Biochemist: The nanobody covers a patch of helices and loops on a Pseudomonas regulatory protein, where small hydrophobic side chains lie among positively charged ones.

The target sequence is: MSPLKKSIKDAGGVPVVARACGKSPRAVYKWLTAECLPRTEYTGETRYAERIAALASANGKPFEPSWLLSEAPPRNRSPDETNYA

The starting nanobody, numbered sequentially like the target, is: QLQLVESGGGLVQAGGSLRLSCTASGRTIFMGWFRQGPGKEREFVASIHTEVGLTMYADSVKGRFTISRDNAKNTLYLQMNSLKSEDTAVYYCAKARRFEFDGSWPSEEGMSVWGKGTRVTVSS

Predicted complex (target, then binder):
């Protein structure tokens, strides 16, 4: 199980994470397909990892937001820039 | 862990309204209402995720019932409008400390604490 998939499961699943992050469930499924968060999370413009970690902590399965960012780094590094924040 | 305490049940005419309350203490991630009608199995009614406010309703009550929670008081409410005779049941408050959405909302077996129930009778 990928680190991102595990973190979302521990937080209570896609609908819960989507609500907490102000995103649609479709957007969260795209994160799962990419096995990483949006580029804005790695630039510091968004705080999705913190919100996911807070939910997981409330659900009795704490992890550090930094752990998630390090274990699920940006995956598409081709000149693609297709996943610009 | 102490039992949850429901209140607000009673006798009401069809088309009427009632508001159920459930008071709990301690941390919780998920609270909900279930009901058991005469000769029936206990069934899901409504639920709320306490951290994000996500709600879910059984199809039979959607549009008529509203679940809400006062997080400061750890109190769960169920506003029941347009009551029908088929809403006659013992209503149970329940909570779970942990929750995971896996394509369906939790069944009664996923609940860790239950109230004793409050009886609602809807006369026709």
């Amino acid at each position: 199980m990928s680190p991102l998939k595990k973190s979302i499961k521990d937080a209570g699943g896609v609908p819960v994470v989507a609500r907490a992050c102000g995103k649609s469930p479709r957007a969260v499924y795209k994160w799962l397909t990419a096995e990483c968060l949006p580029r804005t999370e790695y630039t510091g413009e968004t705080r999705y990892a913190e919100r996911i970690a807070a939910l997981a902590s409330a659900n009795g399965k704490p992890f550090e937001p930094s752990w998630l960012l390090s274990e699920a780094p940006p995956r598409n590094r081709s000149p693609d820039e297709t996943n610009y924040a | 862990q102490l039992q949850l305490v429901e209140s607000g049940g009673g006798l009401v005419q069809a088309g009427g309204s009632l508001r159920l309350s459930c008071t709990a203490s301690g941390r919780t991630i998920f609270m909900g209402w279930f009901r058991q009608g005469p000769g029936k199995e206990r069934e899901f009614v409504a639920s709320i995720h306490t951290e994000v406010g996500l709600t879910m309703y059984a199809d039979s009550v959607k549009g008529r019932f509203t679940i809400s929670r006062d997080n400061a008081k750890n109190t769960l409410y169920l506003q029941m409008n347009s009551l029908k005779s088929e809403d006659t049941a013992v209503y149970y408050c329940a909570k779970a400390r942990r929750f995971e959405f896996d394509g369906s909302w939790p069944s009664e077996e996923g609940m860790s604490v239950w109230g004793k129930g409050t009886r609602v009778t809807v006369s026709s």

How do they meet?

Structural biologist: The binder's His49, Val52, Leu54, Phe99 and Phe101 cover the target's helical Pro15, Val16, Arg19 and Ala20. Binder Ile29 and Arg98 meet target Ala58 and Asn59, while binder Glu100 pairs with target Lys9. These structures and all effects on binding are computed, not measured, and may be mistaken. Each mutant is compared with the parent, the best design so far.

Biochemist: What happens with Gly53Leu, Phe99Pro and Phe101Ile?

Structural biologist: Predicted binding is much weaker. The parent's Phe99 rests on target Val16 and hydrogen-bonds through its backbone to Asn59, while its Phe101 covers target Pro15. The mutant loses both rings and cannot be placed reliably, so no single edit takes the blame.

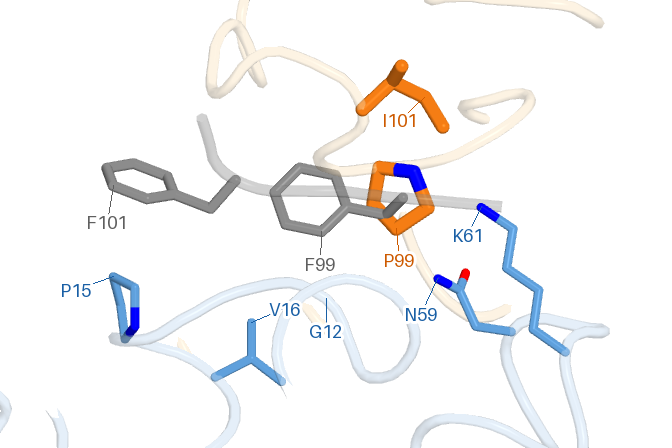
Phe101Ile and Phe99Pro near target Gly12, Pro15, Val16 and Asn59, with old side chains gray, new ones orange and target residues blue. Throughout, dashed lines are the polar contacts of just the one model drawn; the text goes by what most predictions agree on, which may be fewer bonds.

Biochemist: And Val52Glu, Arg98Gln and Glu100Trp?

Structural biologist: This mutant scores far below the parent, with no dependable binding position. It puts a charge where valine touches target Val16, Arg19 and Ala20, replaces the arginine bonded to target Asn59, and removes the salt bridge to Lys9.

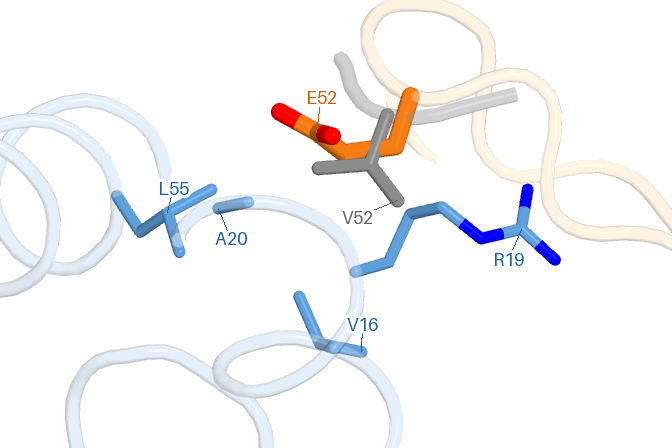
Val52Glu beside target Val16, Arg19 and Ala20.

Biochemist: What does Gly53Leu do alone?

Structural biologist: It is expected to reduce affinity sharply. Glycine only grazes target Arg19, and the mutant's placement is uncertain, so contacts don't explain the loss. The binder loop may need glycine's small size or backbone freedom.

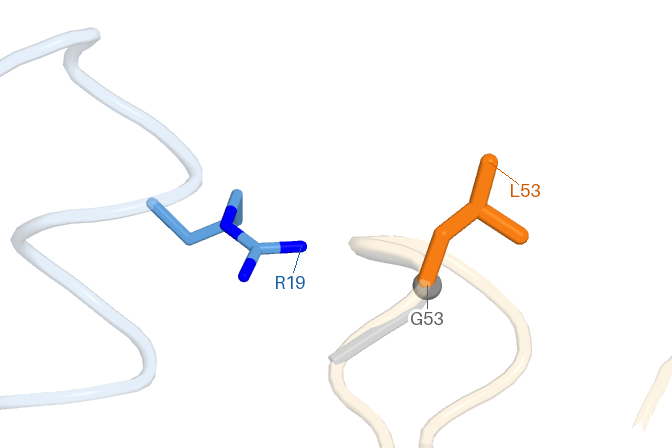
Gly53Leu beside target Arg19.

Biochemist: How about Glu100Lys with Phe101Asp?

Structural biologist: That is expected to be a much weaker binder. No clear arrangement emerges, but lysine could repel target Lys9, and aspartate is a poor substitute for a ring lying against target Pro15.

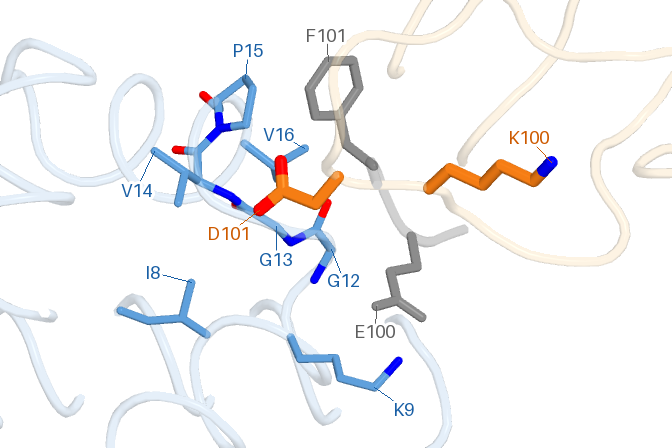
Glu100Lys and Phe101Asp near target Lys9, Gly12 and Pro15.

Biochemist: And Glu100Gln by itself?

Structural biologist: It scores far below the parent and has no convincing fit. Glutamine keeps roughly glutamate's shape without its charge, which suggests that the salt bridge to target Lys9 matters beyond simple packing.

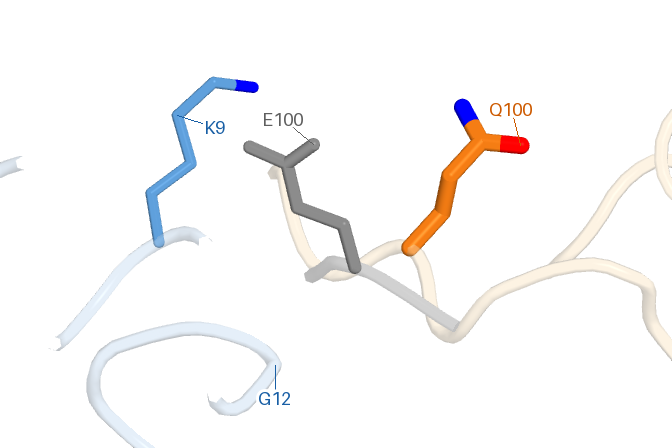
Glu100Gln beside target Lys9 and Gly12.

Biochemist: What about Arg27Trp, Leu54Tyr and Glu100Tyr?

Structural biologist: Predicted binding is far weaker, and the new contacts are uncertain. Bulky rings replace side chains that brush target Ala58, cover Pro15 and pair with Lys9, respectively. Losing the salt bridge could be enough.

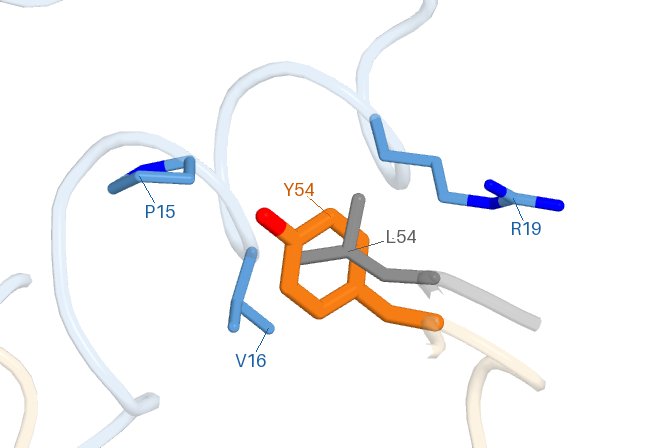
Leu54Tyr near target Pro15, Val16 and Arg19.

Biochemist: How does Glu100Asp with Phe101Tyr fare?

Structural biologist: It scores far below the parent, without a reliable placement. Aspartate keeps the charge but may be too short to reach target Lys9 well. Tyrosine adds a hydroxyl to the ring over target Pro15, and this mutant cannot separate the two effects.

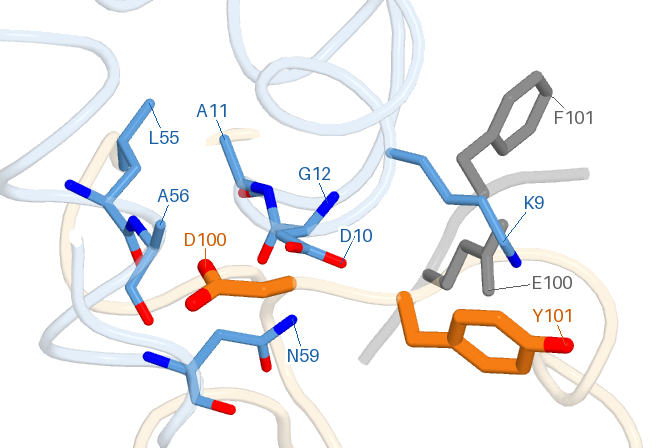
Glu100Asp and Phe101Tyr near target Lys9, Gly12 and Asn59.

Biochemist: And Glu51Arg with Gly53Lys?

Structural biologist: They are expected to reduce affinity greatly. The parent's Glu51 skims target Leu55 and Ala58, and its Gly53 lies near target Arg19. Where the mutant sits is unclear, but charge repulsion or losing glycine could contribute.

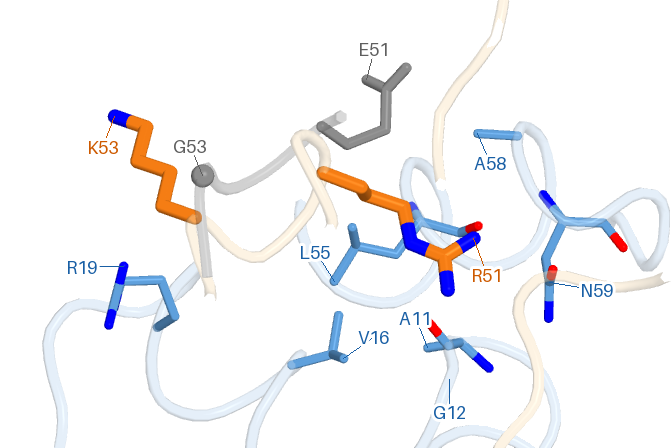
Glu51Arg and Gly53Lys near target Arg19, Leu55 and Ala58.

Biochemist: What does Leu54Arg do?

Structural biologist: Predicted binding becomes much weaker, with no settled arrangement. Leucine offers target Pro15 a hydrophobic surface, and a long, charged arginine probably suits that nonpolar ring poorly.

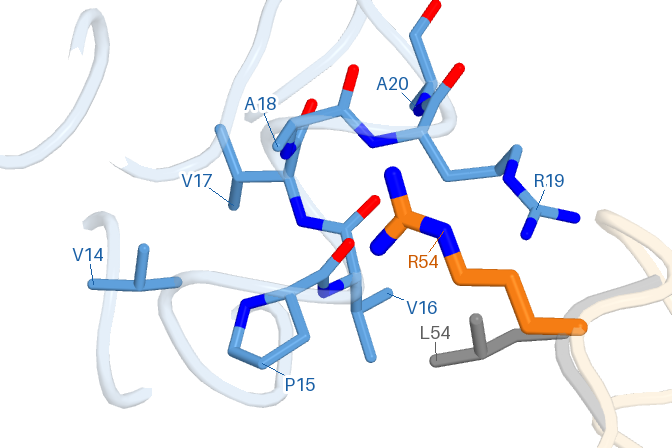
Leu54Arg near target Pro15, Val16 and Arg19.

Biochemist: And Arg97Leu?

Structural biologist: It scores above the parent and is carried forward. Arginine only brushes target Ala58 and Asn59, and leucine only brushes Asn59. The gains appear elsewhere: binder Arg27 now lies against target Ala58 and hydrogen-bonds to its backbone, and binder Phe99 meets target Gly12. The benefit may therefore be indirect, through how the binder loops settle.

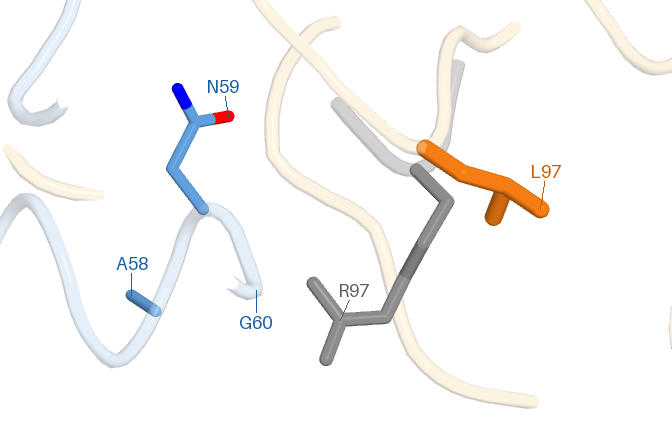
Arg97Leu beside target Ala58, Asn59 and Gly60.

Biochemist: What about Glu51Ile with Glu108Ala?

Structural biologist: The pair is expected to enhance affinity, and both join the parent. Where Glu51 now leans on target Ala58, isoleucine meets target Leu55, plausibly a better hydrophobic match, although binder Phe99 loses its Gly12 contact. Binder position 108 has no lasting contact either way, but its contribution isn't isolated.

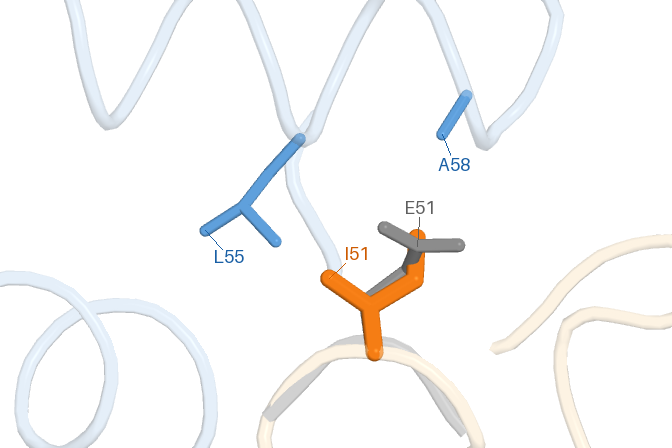
Glu51Ile beside target Leu55 and Ala58.

Biochemist: And Arg98Tyr, Phe101Tyr and Ser112Asp?

Structural biologist: This mutant is expected to be a stronger binder and becomes the parent. Arg98 hydrogen-bonds to the backbone of target Asn59 but sits near positively charged Lys61. Tyrosine gives up that bond and rests against both, perhaps relieving repulsion. Tyr101 keeps the backbone hydrogen bond to target Gly12 and the packing against Pro15, while binder position 112 still makes no consistent contact. The credit cannot be divided, though tolerating Tyr101 here points to Glu100Asp as the earlier problem.

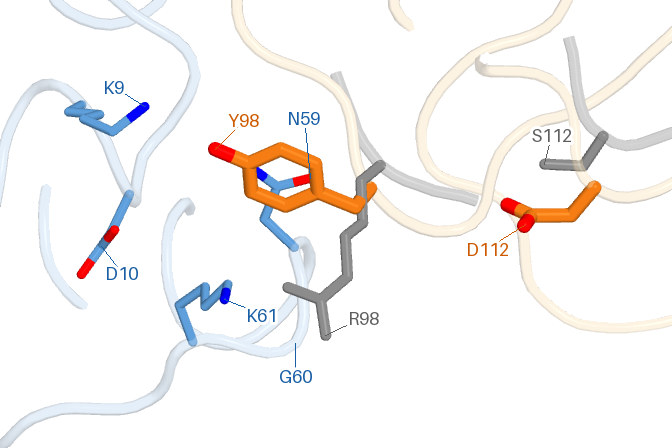
Arg98Tyr and Ser112Asp with target Lys9, Asn59 and Lys61.

Biochemist: How do Val52Asp, Phe99Ser and Glu100Gln fare?

Structural biologist: Predicted binding is far weaker, and the mutant has no trustworthy placement. Val52, which now also hydrogen-bonds through its backbone to target Arg19, gives way to a charge on a largely hydrophobic patch. The binder also loses a ring and its salt bridge to target Lys9.

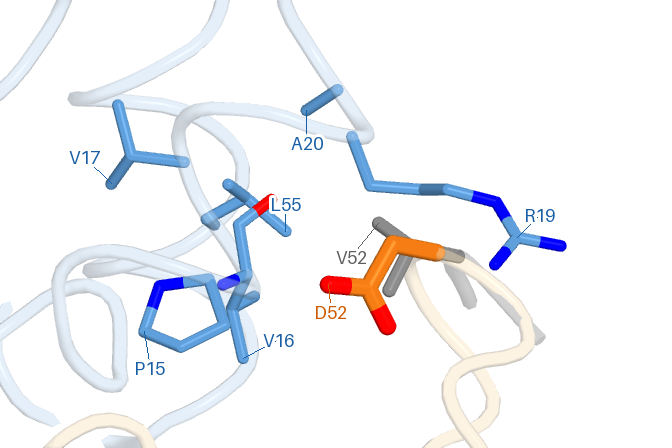
Val52Asp near target Val16, Arg19 and Ala20.

Biochemist: What about Ile51Leu, Tyr98Arg and Tyr101Gly?

Structural biologist: Together they score far below the parent. Leu51 only skims target Leu55 and Ala58, and Gly101 loses both the packing against target Pro15 and the bond to Gly12. Binder Glu100 also stops packing against Lys9. Arg98 regains its bond to target Asn59, and binder Phe99 its Gly12 contact, but these apparently don't compensate.

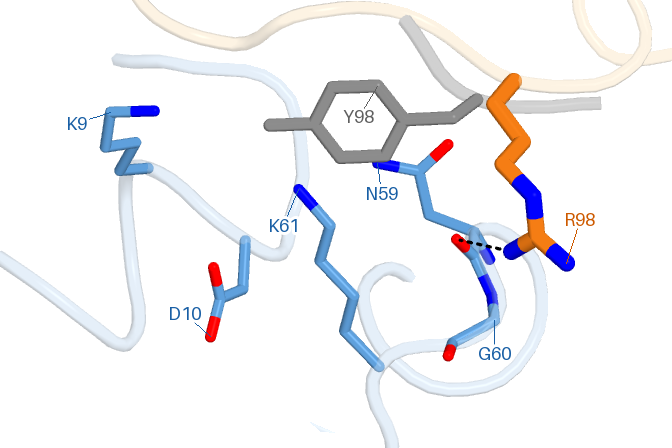
Tyr98Arg near target Asn59, Gly60 and Lys61.

Biochemist: And Gly53Asp with Tyr101Gln?

Structural biologist: A much weaker binder is expected. Yet Asp53 still grazes target Arg19, and Gln101 keeps the contacts with target Gly12 and Pro15, so contacts alone don't explain it. Glycine's flexibility, the ring's broad surface, or both may be missed.

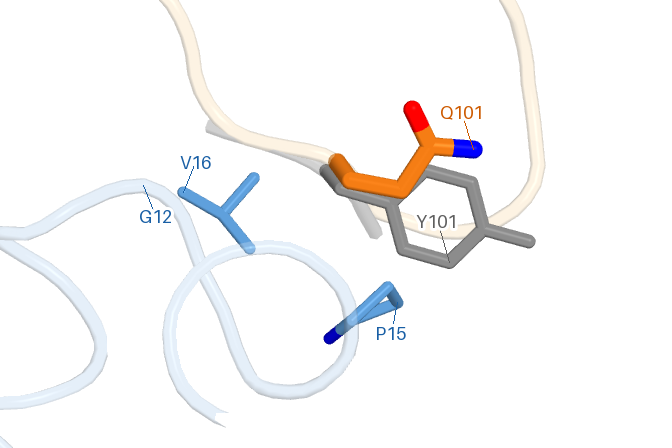
Tyr101Gln beside target Gly12, Pro15 and Val16.

Biochemist: What happens with Ile29Leu, Val52Met and Phe99Tyr?

Structural biologist: They are expected to reduce affinity greatly, leaving the binding position unresolved. In the parent, these positions meet target Ala58, the helix around Val16, and Asn59, respectively. The chemistry changes only modestly, so shape may matter at one or more of them.

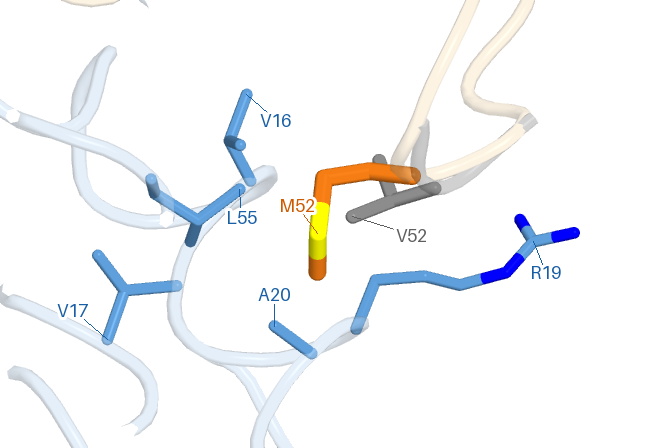
Val52Met near target Val16, Arg19 and Ala20.

Biochemist: And Leu54Glu, Tyr98Leu and Tyr101Val?

Structural biologist: This mutant scores far below the parent and cannot be positioned with confidence. Of the side chains covering target Pro15, one becomes charged and the other shrinks, while the ring against target Asn59 and Lys61 disappears. Any of these could cost packing.

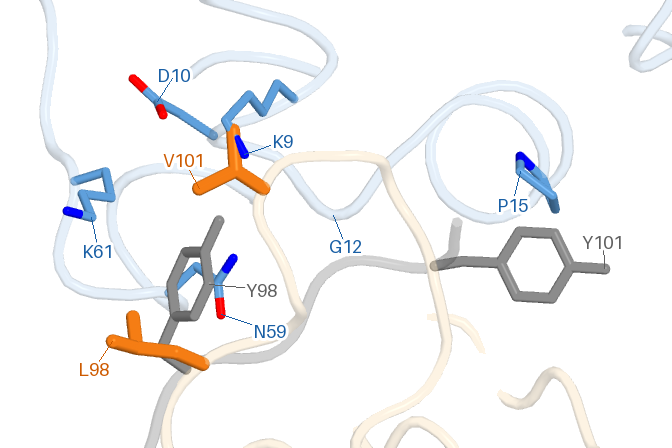
Tyr98Leu and Tyr101Val near target Gly12, Pro15, Asn59 and Lys61.

Biochemist: Which design ranks highest overall?

Structural biologist: The one carrying Glu51Ile, Arg97Leu, Arg98Tyr, Phe101Tyr, Glu108Ala and Ser112Asp. It scores far above the start, though confidence in its predicted interface is only moderate.

Its sequence is: QLQLVESGGGLVQAGGSLRLSCTASGRTIFMGWFRQGPGKEREFVASIHTIVGLTMYADSVKGRFTISRDNAKNTLYLQMNSLKSEDTAVYYCAKALYFEYDGSWPSAEGMDVWGKGTRVTVSS

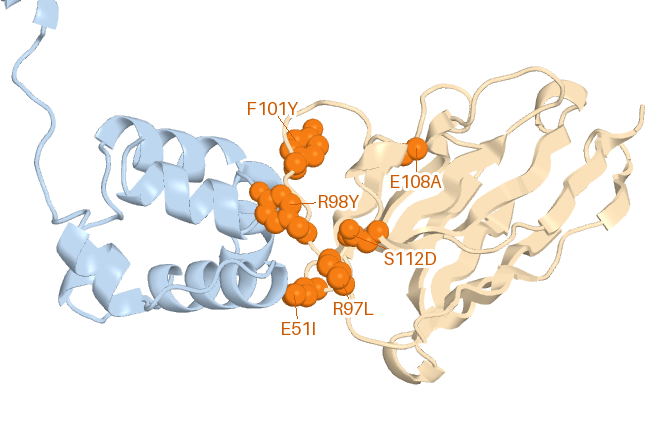
The whole final complex, with the target pale blue, the binder pale orange and side chains that differ from the start as orange spheres.

Biochemist: So what does this target want from a binder?

Structural biologist: The predictions favor Glu100 paired with target Lys9, Leu54 against target Pro15, glycine at binder position 53, and leucine over arginine at 97. Single edits support each of those.

Combined edits suggest, less firmly, an aromatic ring at binder position 101 over Pro15, with its backbone bonded to target Gly12, and compact, hydrophobic Val52 against target Val16, Arg19 and Ala20. Across the patch, they favor Ile29 on target Ala58, Ile51 on target Leu55, Tyr98 against target Asn59 and Lys61, and Phe99 bonded through its backbone to Asn59.

The predictions argue against neutralizing, reversing or shortening the acid at binder position 100, adding a side chain at 53, putting charge at 52 or 54, or giving up the rings at 99 and 101.